# Mutations in a helical minibinder against a Panagrolaimus C-type lectin

A loop phenylalanine, flanked by lysines and isoleucines from the binder's first helix, is the landmark of this site. It belongs to the target, a C-type lectin domain-containing protein from Panagrolaimus.

Target sequence: MKYWLLLASIICYSIHAITSSEQIPTNPVTANCPEGYVYFQASHSCYGRDPGMIGWNTWAKAEQYCEKHGGHLPSLHSIEETKFIISFGTPDGWGVWVGLYSIDEINSWKWSDGTPTDYIPWIFGNDFPFNNDNINATCVYANPYWNPTGSLINDYCSTVNLFVCQIPVKNK

Starting binder, 83 residues: MSEEEKEKLIKKLKIEQIKLGQEIKRLVNEDGDPKKIYDLGEEIEEVFEKLEELGAVEPYEEQYHKIMLSGVREAYKEYLKEQ

Computed backbone of the complex, before any changes:
Amino acid sequence: MKYWLLLASIICYSIHAITSSEQIPTNPVTANCPEGYVYFQASHSCYGRDPGMIGWNTWAKAEQYCEKHGGHLPSLHSIEETKFIISFGTPDGWGVWVGLYSIDEINSWKWSDGTPTDYIPWIFGNDFPFNNDNINATCVYANPYWNPTGSLINDYCSTVNLFVCQIPVKNK
Amino acid sequence: MSEEEKEKLIKKLKIEQIKLGQEIKRLVNEDGDPKKIYDLGEEIEEVFEKLEELGAVEPYEEQYHKIMLSGVREAYKEYLKEQ
């Protein structure tokens, strides 16, 4: 009850009203993205969620939703992908879940889609997680508050963030 | 204040802003006390004003902050109506 009232206020003011000037995802010749998804060339993937799904949840439930739809929470391998994923967030404090998580109390990190962990843009450009003294902060979101080169923040997996799913494009 | 001291203060304030935002999100998810959520929103406003005074806020960040704060304040007003 209280949770959805706060989210409804934020959603009504959504990033659509603020980002109308420049944050329109390009949808070049992609044809193969499901409804509610947009194509991003740099990752050759579709990103989104079902129409009518608002796309907030805990990390685990968000990942489960994406897996049911043939995808995962997004993986990041470049600054371009990071900037694109941030564009789905609200800059007012709700981040966007990414597929990065730890099973060894923040000692190492994996992408839920199984891709190599070759790029982790921790906030402030650090080479360590934001909550580096909290072994239970084992899930990661992208911070939309500002446009930094490092954007990732670790947090409890039970908190709530926005999310989109990433579905790799199949060339058929 | 030196440029180095100013930069350290800005980073400290941005870290505080992020921590407050994380606490709000946790309380929202746990159906936590609406008064605490509201109070944390006012604490973020205080931190934001300090960042503004230091010249550490872009115009677009100001717009987004105002939307967030309005949302937190309005959610609390709606909660009070339902008591």

Nothing here is measured in a laboratory: structures and effects alike are computed predictions. Each mutant is made from, and compared with, the parent, meaning the best design so far. All mutations are in the binder and carry forward only where stated.

## K14E and K25E

Binder K14 rests on that phenylalanine, target F124, while K25 lies against target W94 and hydrogen-bonds to N161 and the G93 backbone. It would seem that changing both to glutamate leaves predicted affinity much lower. The mutant cannot be placed reliably. Glutamate cannot donate lysine's hydrogen bonds, a plausible cost at position 25, though either charge reversal could be responsible.

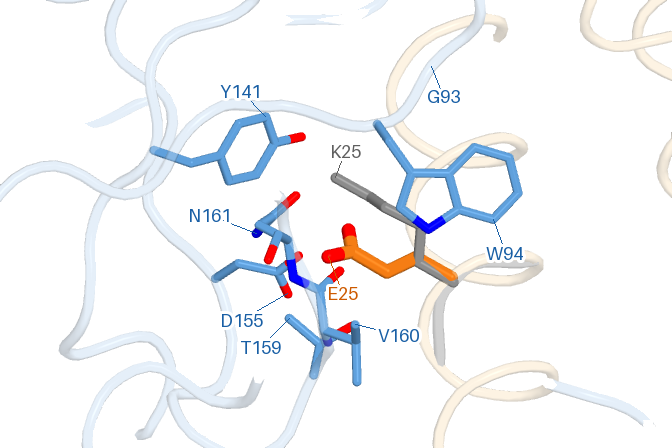
K25E, overlaid on the parent's pose near target G93, W94 and N161, with the old side chain gray, the new one orange and target residues blue. Throughout, dashed lines are the polar contacts of just the one model drawn; some don't hold up in repeat predictions, and the text doesn't count them.

## I18M and I24V

Binder I18 sits among target F124, F130 and I153, and binder I24 touches target W94. The I18M/I24V mutant is expected to bind less avidly than the parent. Its pose is uncertain. The hydrophobic patch may prefer branched isoleucine to flexible methionine, or the shorter valine may fall short of W94.

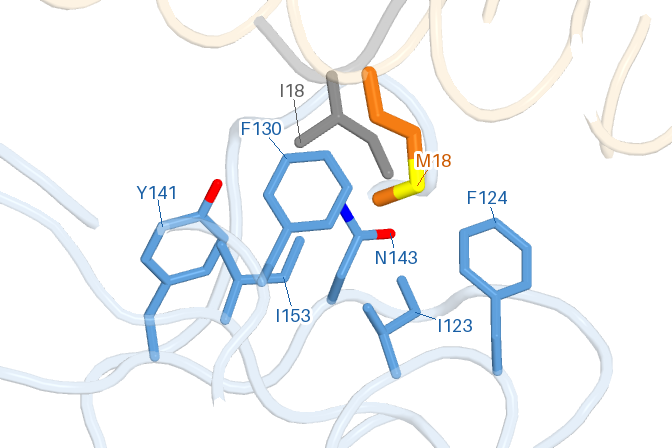
I18M among target F124, F130 and I153.

## I15F and K25E

Binder I15 lies across target F124 and F130, and K25 bonds to target G93 and N161. With I15F and K25E, the binder's modelled hold is far looser. No dependable complex emerges. Phenylalanine may crowd the target's rings, and a second loss involving K25E casts suspicion on that mutation without isolating it.

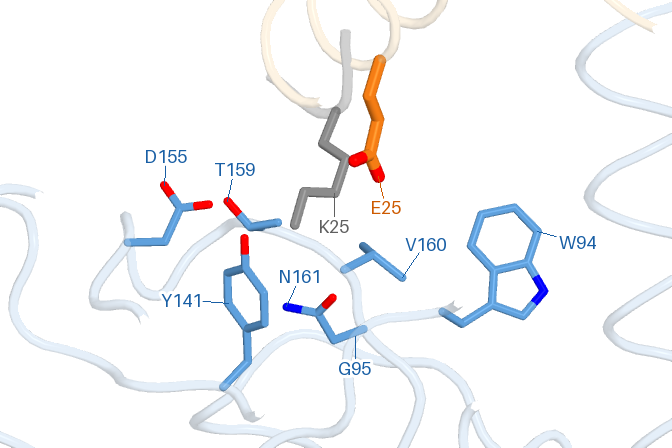
K25E near target W94, D155 and N161.

## G21Y and M68E

Binder G21, in the first helix, makes no lasting target contact, while M68, in the third, touches target D92. It would seem that G21Y with M68E leaves predicted affinity higher, and this mutant becomes the parent.

Y21 now meets target D92 and G93, and E68 lies against D92 and W94. Binder P34 and Y79 also reach target Y3. The added packing may outweigh the repulsion between E68 and D92, but neither mutation can be credited alone.

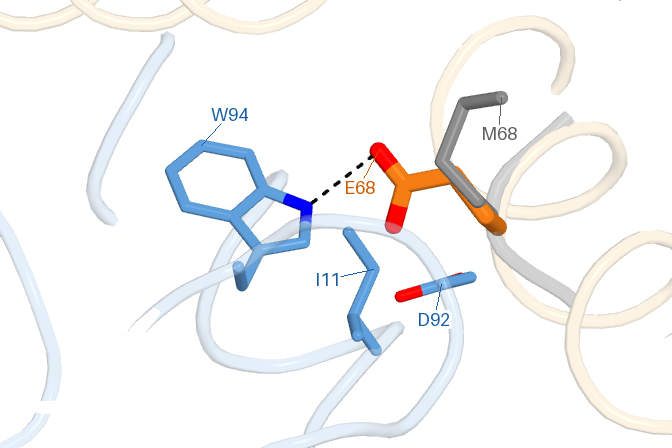
M68E beside target I11, D92 and W94.

## E74L and E82L

In the binder's third helix, E74 touches target I10 and E82 has no regular partner. The double leucine mutant is predicted to bind much less avidly than the parent. L74 still touches I10, L82 remains free, and binder E78 loses target L6. These small contact changes do not explain so large a loss.

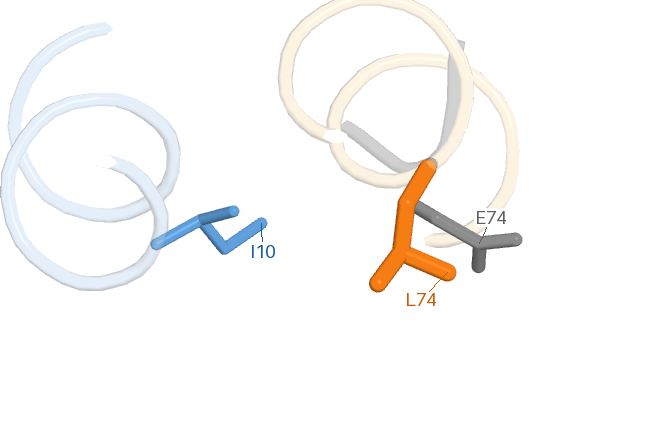
E74L next to target I10.

## I15M and I18T

Binder I15 and I18 share target F124 and F130, with I18 also reaching W146 and I153. Introducing I15M and I18T greatly loosens the computed hold. The binder's position is left unresolved. Threonine is smaller and more polar than isoleucine and probably suits this greasy surface poorly, while methionine may fit less snugly.

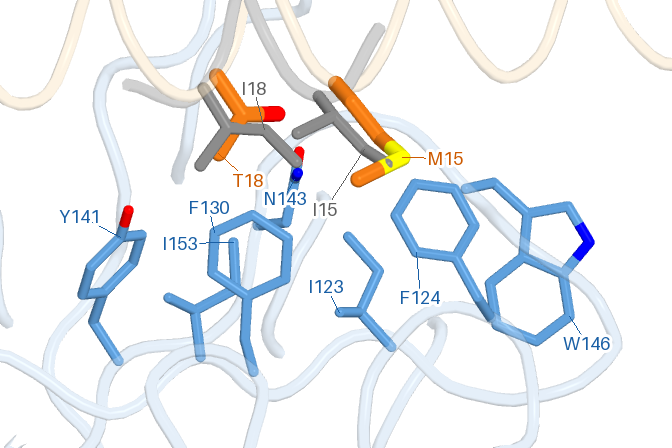
I18T and I15M facing target F124, F130, W146 and I153.

## Y64V and E68L

Binder Y64 contacts the target's I15, I18 and P91, and binder E68 adjoins target D92 and W94. Y64V with E68L appears to leave modelled affinity lower.

V64 touches target P91, D92 and Y145, while L68 has no stable partner. Binder E82 gains a hydrogen bond to target Y3, but binder Y21, I37 and A75 lose target D92, Y3 and L6, respectively. Relieving the charge repulsion apparently does not repay the lost packing.

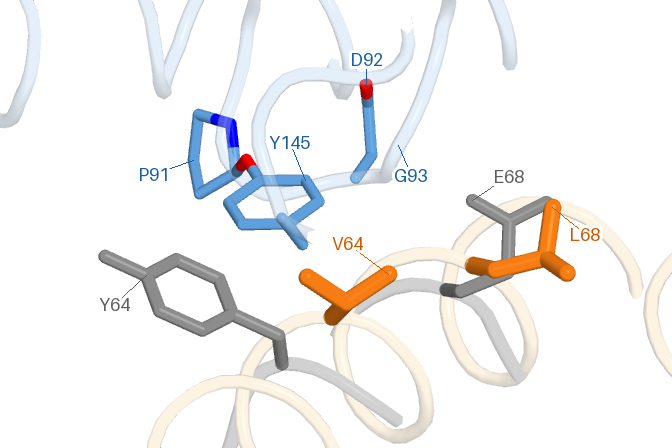
Y64V and E68L near target P91, D92 and Y145, with the parent overlaid on the new pose.

## K25R and D31G

Binder K25 rests on target W94 and bonds to N161, while the binder's loop residue D31 grazes target K2 and W4. The K25R/D31G mutant should, by prediction, bind far less avidly than the parent.

R25 keeps W94 but bonds to the target's G93 backbone instead of N161, and G31 only brushes W4. Binder P34 and I37 gain target W4, while I37 loses target Y3 and binder A75 loses target L6. Arginine's bulkier tip or a more flexible loop could be to blame.

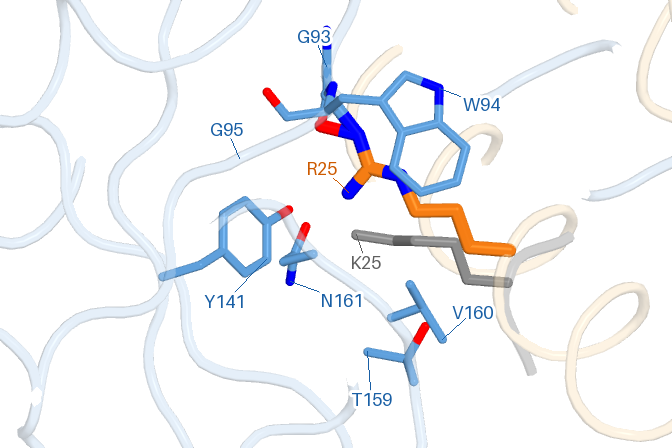
K25R among target G93, W94 and N161.

## N29L and Y64F

Binder N29 hydrogen-bonds to the target's S158 backbone and touches V160, and binder Y64 meets target I15, I18 and P91. After N29L and Y64F, the predicted hold is much looser.

L29 lies against target T159 and V160, F64 loses target I18, and binder Y79 leaves target Y3. Leucine's side chain cannot bond to S158, a likely cost, although the missing tyrosine hydroxyl may also matter.

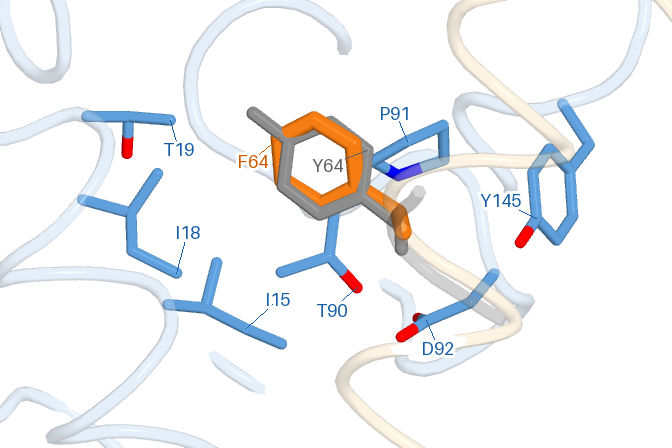
Y64F near target I15, I18 and P91.

## K19F and A75Y

Binder K19 leans on target F130, and A75 nestles among Y3, L6 and L7 of the target's N-terminal helix. It would seem that K19F with A75Y leaves computed affinity far lower.

F19 retains F130, but Y75 merely skims target K2 and Y3, and the binder shifts. Binder K25 gains a bond to the target's W94 backbone, while binder Y21 loses target D92, and P34 and I37 lose target Y3. Tyrosine is probably too large for alanine's niche.

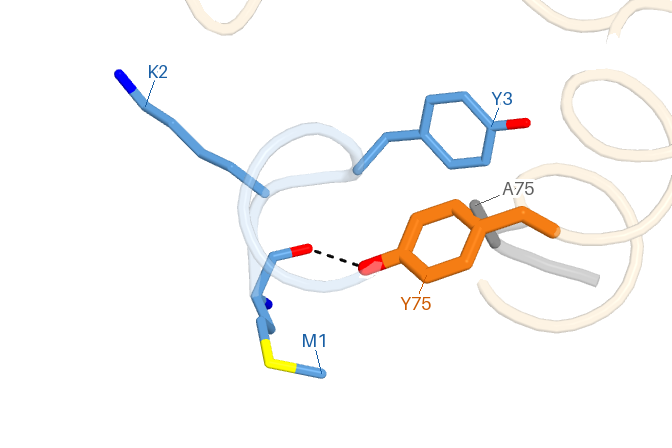
A75Y beside target M1, K2 and Y3, with the parent overlaid on the new pose.

## K11I and Q17R

Binder K11 lies on target F124, and Q17 lightly touches target W146. The K11I/Q17R mutant is expected to bind much less avidly than the parent. With no trustworthy pose, the cause is unclear. Isoleucine may lack lysine's reach, or arginine may be hard to accommodate beside W146.

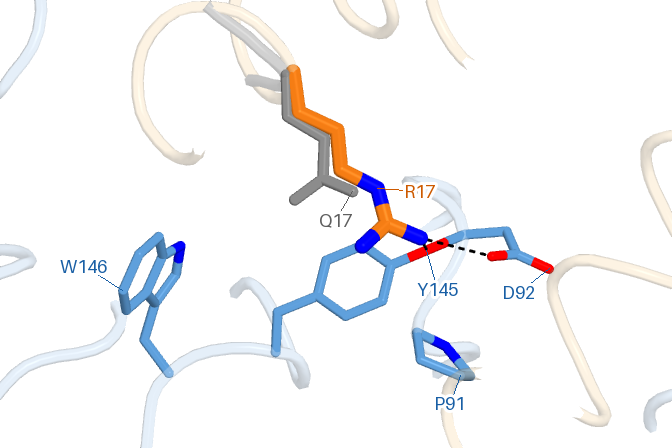
Q17R near target Y145 and W146.

## N29E and E82K

Binder N29 bonds to the target's S158 backbone, whereas E82 has no persistent contact. N29E and E82K together make the modelled hold far looser. The complex cannot be placed with confidence. Glutamate, like leucine earlier, lacks asparagine's hydrogen-bond donor, which could account for both results, though neither mutation is tested alone.

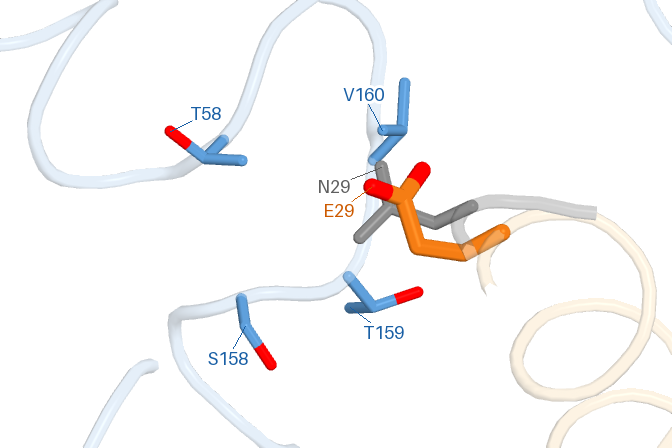
N29E beside target S158, T159 and V160.

## A75V and Y76W

Binder A75 fits against target Y3, L6 and L7, and Y76 just reaches Y3. A75V with Y76W seems to leave predicted affinity lower. V75 keeps Y3 and L7 but loses L6, W76 finds no steady partner, and binder I37 parts from target Y3. Both replacements of A75 are consistent with limited room there, although W76 may contribute.

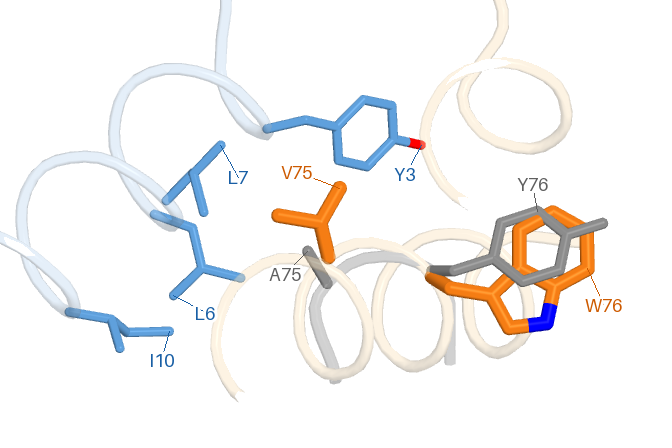
A75V and Y76W near target Y3, L6 and L7.

## Q17F and G71M

Binder Q17 only grazes target W146, and G71 is in marginal contact with target L7 and I10. The Q17F/G71M mutant is predicted to bind far more avidly than the parent, and it becomes the new parent.

F17 packs against target Y145 and W146, and M71 against target I10. Binder F48 and L51 also close on W146, and binder E61 bonds to its backbone. Binder Y21 gives up target D92 and G93, and Y64 gives up target I18. Larger nonpolar side chains probably fill underused space beside hydrophobic target residues, though their separate contributions are unknown.

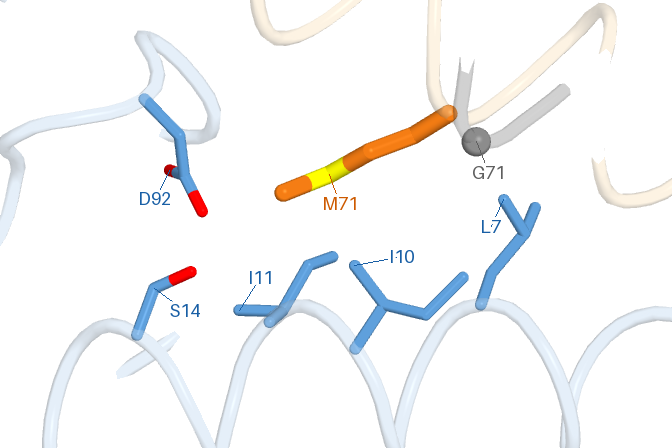
G71M among target L7, I10, I11 and S14.

## F48T and E68Y

F48, in the binder's second helix, rests on target W146, while E68 touches target W94 close to D92. With F48T and E68Y, the computed hold becomes much looser.

T48 makes no lasting contact, binder L51 also loses W146, and binder H65 loses its backbone bond to target Y145. Y68 lies against D92 and W94, and binder Y21 regains target G93. Uncovering W146 seems the likelier cause.

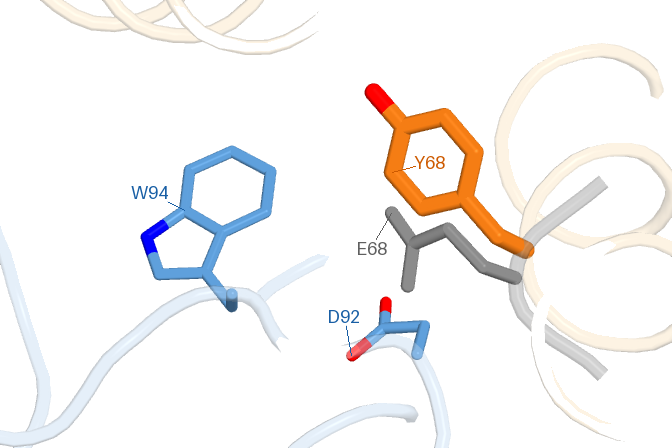
E68Y beside target D92 and W94.

## V72E and E78K

The backbone of binder V72 hydrogen-bonds to target Y3, and E78 brushes target L6. It would seem that V72E with E78K leaves predicted affinity much lower.

Neither new residue keeps a target contact. Binder A56 gains a backbone bond to target W146, but binder F48 and E61 stop packing there, and Y64 loses target P144. A charge at position 72, near the target's hydrophobic helix, may unsettle the wider interface.

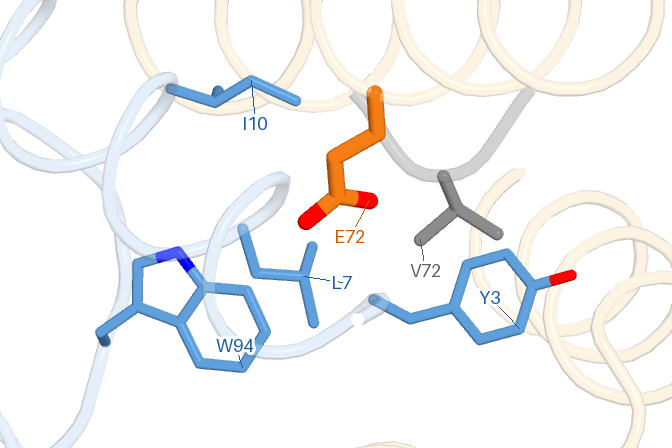
V72E near target Y3, L7, I10 and W94.

## H65E and E68D

Binder H65 bonds through its backbone to target Y145, and E68 lies on target W94. The H65E/E68D mutant is expected to bind far less avidly than the parent.

The binder shifts, and both positions disengage. Binder K25 gains a salt bridge to target D155, but N29 loses target V160, and target W146 loses both binder F48 and the bond from E61. Added negative charge near target D92, or aspartate's shorter reach, may drive the movement.

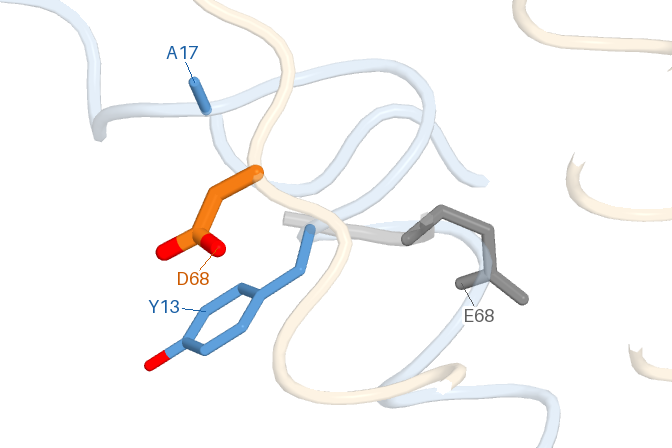
E68D with target Y13 and A17, the parent overlaid on the new pose.

## The design with Q17F, G21Y, M68E and G71M

The best design carries these four mutations. Its interface is modelled with confidence, and it is predicted to bind far better than the starting binder.

Final sequence: MSEEEKEKLIKKLKIEFIKLYQEIKRLVNEDGDPKKIYDLGEEIEEVFEKLEELGAVEPYEEQYHKIELSMVREAYKEYLKEQ

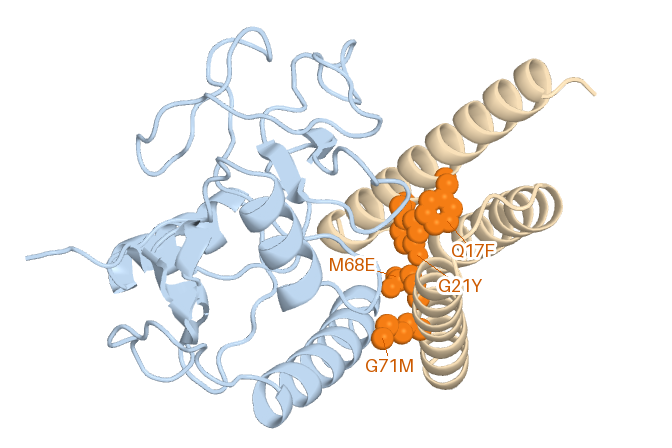
The final complex, with the target pale blue, the binder pale orange and the Q17F, G21Y, M68E and G71M side chains as orange spheres.

## What the predictions favor

Because every mutant pairs two mutations, preferences at single positions are inferences. The predictions favor nonpolar cover for the target's aromatic loops: isoleucines at binder positions 15 and 18 against target F124 and F130, and binder F17, F48 and L51 around target W146. Alongside, they favor hydrogen-bond donors, with binder K25 reaching target N161 and binder N29 reaching target S158. Binder Q22 bonds to target N131, Y141 and N154 in both the starting and final designs, but is never varied.

Against the target's N-terminal helix, the favored binder has methionine at 71, uncharged valine at 72 and small alanine at 75. Near target D92, it keeps Y64 and the jointly introduced Y21 and E68, despite the glutamate's like charge. The changes to avoid appear to be charge reversal or arginine at 25, loss of the donor at 29, small polar residues at 18 or 48, added acids at 65 or 72, and bulk at 75.